Biochemist: How does a small helical binder grip a thioredoxin surface that mixes greasy side chains, charged groups and exposed loop backbone? Covering hydrocarbon is favorable, but polar groups stripped of water need new partners.

The target is an archaeal thioredoxin: MIKEFDGDFEVIKRAKHALLWFSSPGCPPCKMIEPFMHELSERYKEVEFWEVDIEKYPRVAQTFEILNVPTLVYLKKGGEVDRQNLVRRKEEVEERLKKLLKV

The starting minibinder has 76 residues: NEALAEWAERQVRRAGRLLRRVIRRGELRRARRLLRRAREITDRFMRLYGHLPEMARVRALFERTADQLQRLIDAQ

This is the structural model for those sequences.
Amino acid sequence: MIKEFDGDFEVIKRAKHALLWFSSPGCPPCKMIEPFMHELSERYKEVEFWEVDIEKYPRVAQTFEILNVPTLVYLKKGGEVDRQNLVRRKEEVEERLKKLLKV
Amino acid sequence: NEALAEWAERQVRRAGRLLRRVIRRGELRRARRLLRRAREITDRFMRLYGHLPEMARVRALFERTADQLQRLIDAQ
Repeated sequence: MIKEFDGDFEVIKRAKHALLWFSSPGCPPCKMIEPFMHELSERYKEVEFWEVDIEKYPRVAQTFEILNVPTLVYLKKGGEVDRQNLVRRKEEVEERLKKLLKV
Repeated sequence: NEALAEWAERQVRRAGRLLRRVIRRGELRRARRLLRRAREITDRFMRLYGHLPEMARVRALFERTADQLQRLIDAQ
């Protein structure tokens, strides 16, 4: 499942693997990818999926240097290891998820 | 298509505000890196959507914004 970010980074930092999905209400590209983001969150349960609303948390978006949404940020133990801008296809995300889970 | 163009313009303005802040702080290497990333993102956006007539104004806004930011960087 995808959890909504609530301001508490400590849970995210402790996760072995996390994906932060930066989004916003009224973002047409975000709505386009939403179905497969939910599907992947159920298939890759070893990864914590978090949705971060950049309008509710503009300082978080600034800290991560978010230039556009949707943007996916991949974390290992709270450390960013990869990111994707303008994601369109499920396969692009799944490839990165498999890479994230490799030791 | 009009909603996507409006959204894209909001992203250009958001990126512009971030970069102006970084430049004001004197973080010029970071500003140059972020501007390069913004150009790469815009190039990808235009490959995907640039055939739509509404995107001409998005391209124009980006080029004006990028030029202004480059001038600010060069003035340091």

Structural biologist: The binder's first helix runs from the target's G26 to P29 stretch past V69, N68 and L67. Its second helix faces target E65, L67, L86 and R88. All structures and outcomes here are computed predictions, not laboratory measurements.

Biochemist: What do the binder replacements L19I and R44A do in the first round?

Structural biologist: Predicted affinity is higher, and this becomes the running best. Binder position 19 has no steady target contact either way. R44 lies against target L86, hydrogen-bonds to its backbone and forms a salt bridge with E92, whereas alanine only grazes L86. The contacts don't explain the gain, and neither replacement is tested alone.

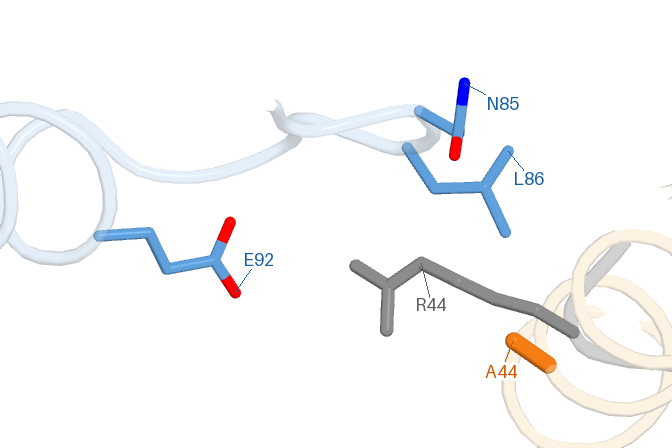
Binder R44A near target N85, L86 and E92, with the old side chain gray, the new one orange and target residues blue. These views use one predicted model apiece and draw its polar contacts as dashes; the text counts only contacts that most of the models share.

Biochemist: And R14F with L48Y?

Structural biologist: Predicted affinity is about the same, so neither is kept. Phenylalanine retains the arginine's contact with target I54 and adds I66 and L67, while tyrosine meets target R88 as leucine does. The extra hydrophobic contact brings no evident net benefit.

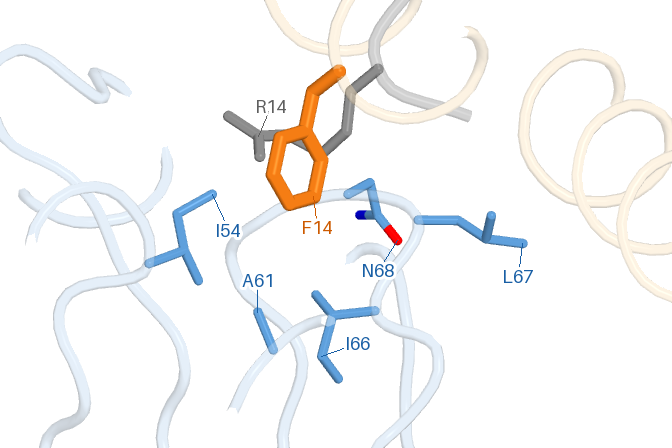
Binder R14F near target I54, A61, I66, L67 and N68.

Biochemist: What about A15R and A38E?

Structural biologist: A large predicted loss, and both are dropped. R15 stays against target L67 and hydrogen-bonds to its backbone, while position 38 only skims L67 either way. Despite other new contacts with L67, binder W7 and Q11 lose their hydrogen bonds to the target's V69 backbone, and Q11 leaves N68. A long side chain at 15 may push the helix out of position.

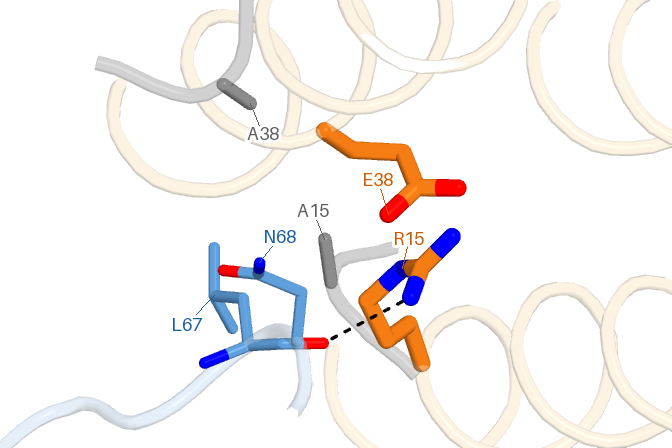
Binder A15R and A38E beside target L67 and N68.

Biochemist: How does A15M with L34G fare?

Structural biologist: It is far inferior by the score, so the running best stands. Methionine keeps contact with target L67, while glycine gives up target E65 and only brushes L67. Binder R14 gains a hydrogen bond to the target's I66 backbone and binder I41 reaches N68, but the V69 hydrogen bonds and Q11's contact with N68 vanish again. Crowding at 15 is plausible, though glycine could also loosen the second helix.

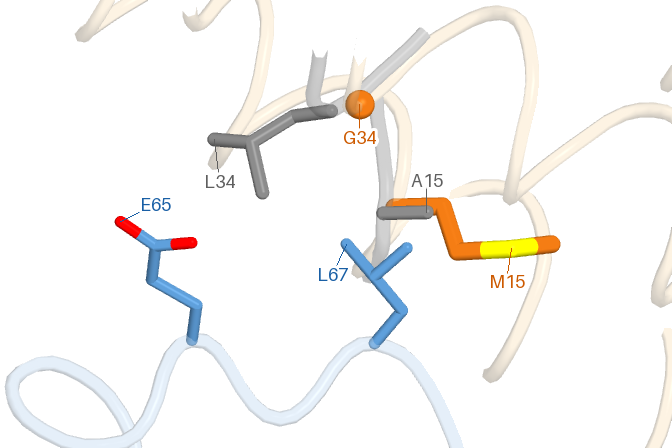
Binder A15M and L34G beside target E65 and L67.

Biochemist: What does W7Y do on its own?

Structural biologist: Predicted affinity hardly moves, and tryptophan stays. Tyrosine loses target G26 but still covers C27, P28, P29 and V69 and bonds to V69's backbone. Either ring can donate a hydrogen bond, which may make them interchangeable here.

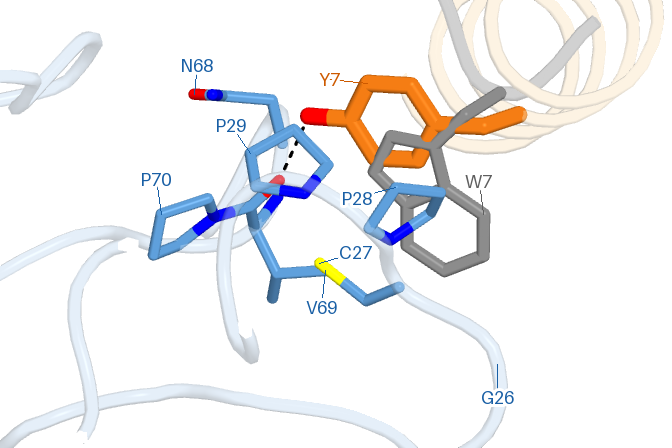
Binder W7Y among target G26, C27, P28, P29 and V69.

Biochemist: And A3S?

Structural biologist: It is level by the score and isn't kept. Alanine only grazes target P28, and serine finds no lasting partner, so little seems to be at stake.

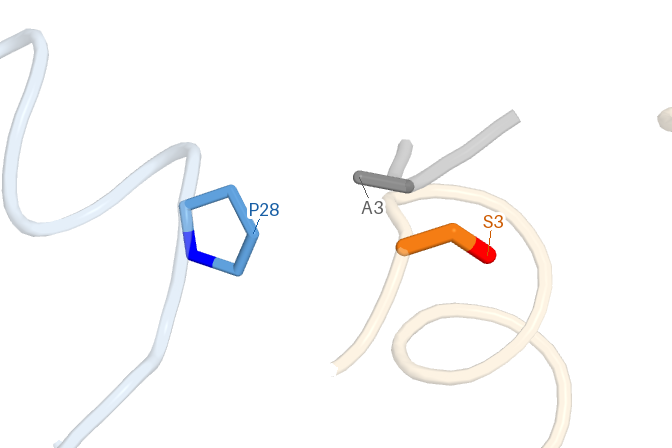
Binder A3S near target P28.

Biochemist: What follows from L34Y with F45Y?

Structural biologist: Predicted affinity is much lower, and the pair is set aside. Y34 remains against target E65 and adds a hydrogen bond to it, and Y45 remains against target L86. Binder I41 gains target N68, but binder W7 loses its V69 hydrogen bond, Q11 leaves N68 and R21 no longer lies against Q62. The larger side chains may shift how the binder sits, though either could be responsible.

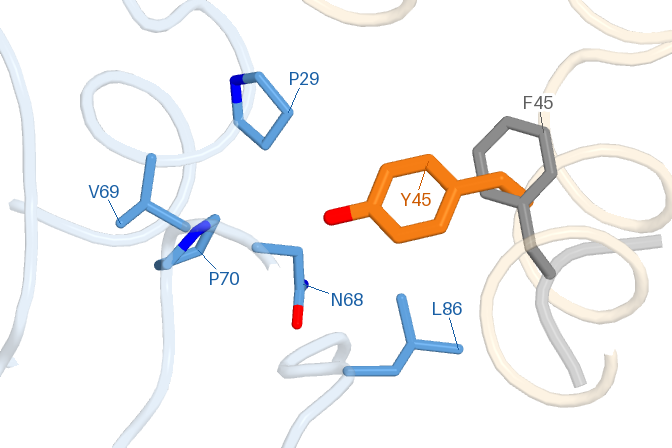
Binder F45Y near target P29, N68, V69, P70 and L86.

Biochemist: How about W7H?

Structural biologist: A predicted gain, so H7 enters the running best. Histidine lets go of target G26 while retaining C27, P28, P29, V69 and the backbone hydrogen bond. Tyrosine makes those same contacts without a gain, so they don't explain it. Perhaps the smaller ring fits more comfortably beside the prolines.

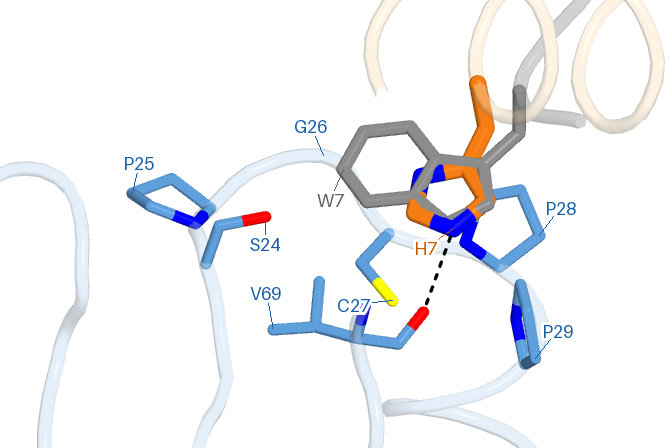
Binder W7H among target G26, C27, P28, P29 and V69.

Biochemist: And Q11E together with L18A?

Structural biologist: There is no clear predicted change, and neither carries forward. Glutamate preserves the contact with target N68 and the hydrogen bond to V69's backbone, presumably as an acceptor. Alanine at 18 loses target E65. Binder H7's side-on contact with V69, A15's contact with L67 and R21's hydrogen bond to Q62 also go, at no apparent net cost.

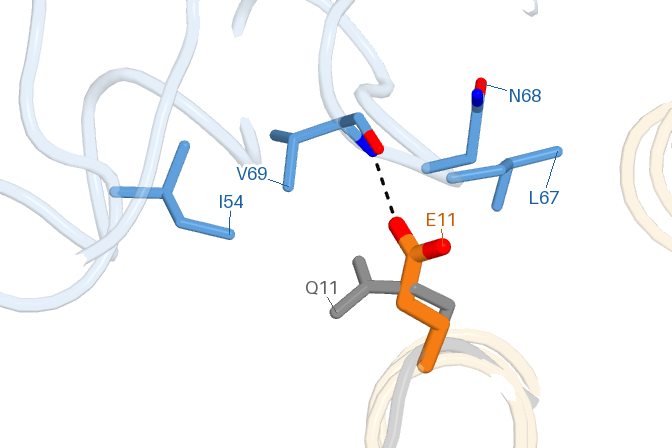
Binder Q11E near target I54, L67, N68 and V69.

Biochemist: What happens with R21K?

Structural biologist: Predicted affinity is similar, so arginine remains. It rests on target Q62 and hydrogen-bonds to it, whereas lysine scarcely reaches. Binder R14's salt bridge to target E55 disappears too, suggesting that neither polar link contributes much.

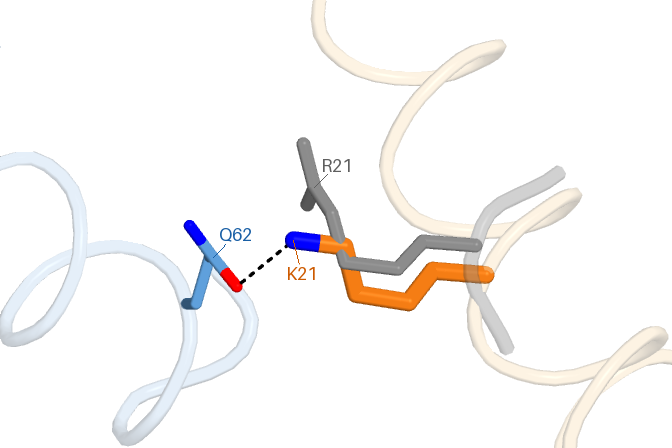
Binder R21K beside target Q62.

Biochemist: And R10L?

Structural biologist: It roughly ties with the running best and isn't adopted. Arginine hydrogen-bonds to the backbone of target G26, while leucine makes no stable contact. Water may satisfy that backbone equally well.

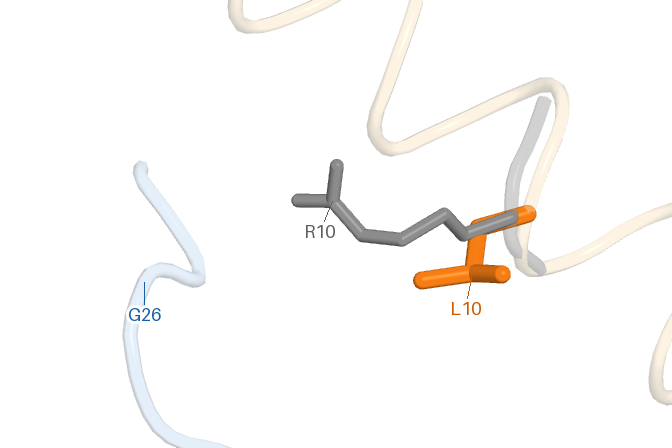
Binder R10L near target G26.

Biochemist: What of L34V with A44G?

Structural biologist: The pair is even by the score, leaving the running best as it is. Valine trades leucine's contact with target E65 for L67, and position 44 still only skims target L86. A smaller aliphatic residue seems acceptable at 34.

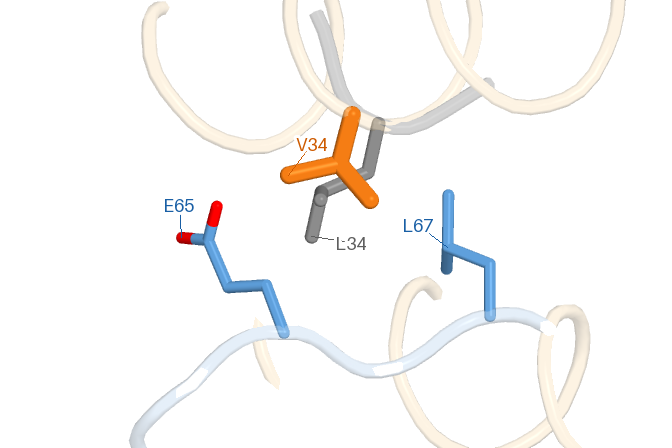
Binder L34V beside target E65 and L67.

Biochemist: How do Q11N and R14W fare?

Structural biologist: They are superior by the score, and both join the running best. The shorter N11 keeps target N68 and the V69 backbone hydrogen bond. W14 gives up arginine's salt bridge to target E55 but spreads over I54, P58, A61 and L67 and hydrogen-bonds to I66's backbone. Binder I19 now reaches target L67, while binder I41 leaves L86. Indole offers a broad hydrophobic face plus a donor that phenylalanine lacks, which may suit this patch, but its effect can't be separated from N11's.

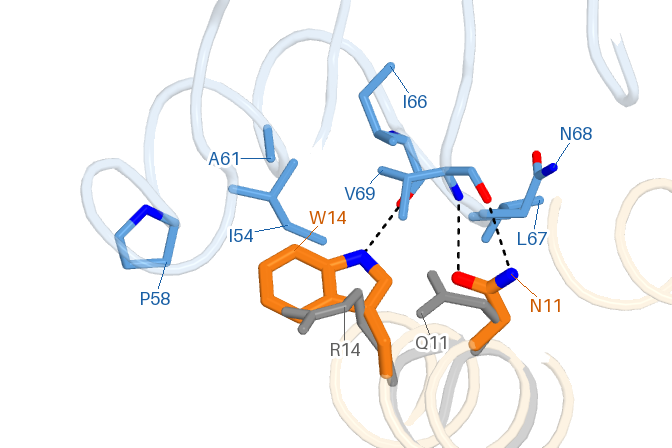
Binder R14W and Q11N among target I54, P58, A61, I66, L67, N68 and V69.

Biochemist: What about A3L with Y49R?

Structural biologist: Predicted affinity is essentially unchanged, and neither is retained. Both positions stay at the fringe, 3 brushing target P28 and 49 brushing target R88, while binder I41 slips off target N68.

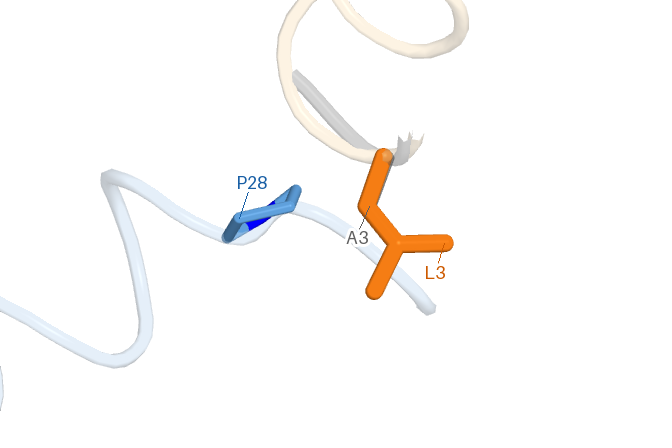
Binder A3L near target P28.

Biochemist: And L18E?

Structural biologist: Neither a predicted gain nor a loss, so leucine stays. Glutamate lies against target Q62 instead of E65, possibly avoiding the like charge, and binder I19 loses target L67.

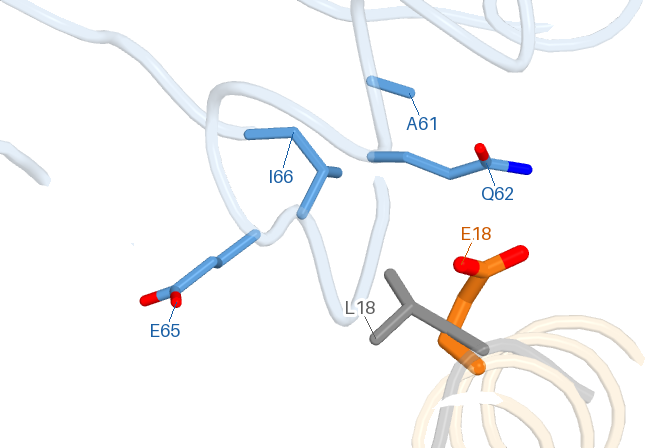
Binder L18E near target A61, Q62, E65 and I66.

Biochemist: What does the round with R10Y and R33G give?

Structural biologist: Comparable predicted affinity, and the running best holds. Tyrosine exchanges the hydrogen bond to target G26 for contacts with S24, I54 and E55, including a hydrogen bond to E55. Glycine removes a salt bridge to target E65. Binder L34 gains target L67, while binder L4, W14 and I41 lose P29, A61 and N68, respectively. These changes may cancel, or each may matter little.

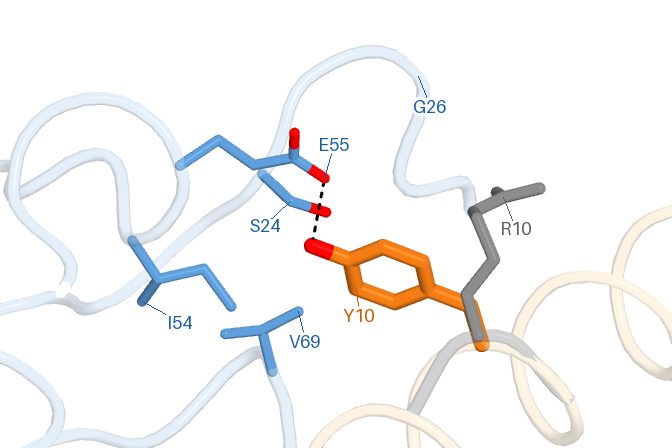
Binder R10Y near target S24, G26, I54, E55 and V69.

Biochemist: Which design ranks highest overall?

Structural biologist: The one carrying W7H, Q11N, R14W, L19I and R44A, with much higher predicted affinity than the start and a confidently modelled interface.

Its sequence is: NEALAEHAERNVRWAGRLIRRVIRRGELRRARRLLRRAREITDAFMRLYGHLPEMARVRALFERTADQLQRLIDAQ

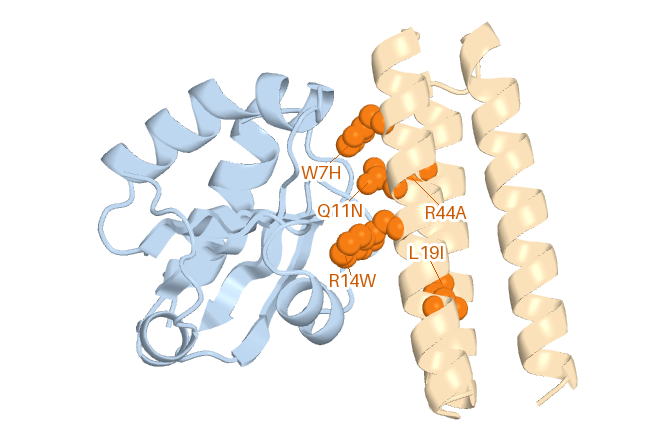
The whole final complex, with the target pale blue, the binder pale orange and side chains that differ from the start as orange spheres.

Biochemist: So what does this target want from a binder?

Structural biologist: The predictions favor a first helix that hydrogen-bonds to the target's loop backbone while covering the nonpolar surface nearby. That means a ring capable of hydrogen bonding at binder position 7, with histidine the best tried, and a polar side chain at 11, both reaching target V69. Tryptophan at 14, favored together with asparagine at 11, covers the patch around target I54 and bonds to I66's backbone.

On the second helix, the best model places hydrophobic I41 and F45 against target L67 and L86, with arginines around target E65. Binder positions 3, 10, 18 and 21 tolerate the replacements tried. The predictions argue against bulk at 15, glycine at 34, and tyrosines at 34 and 45, although that evidence all comes from paired replacements. Every large predicted loss breaks position 7's hydrogen bond to target V69 and position 11's contact with target N68, so those look like the contacts to preserve.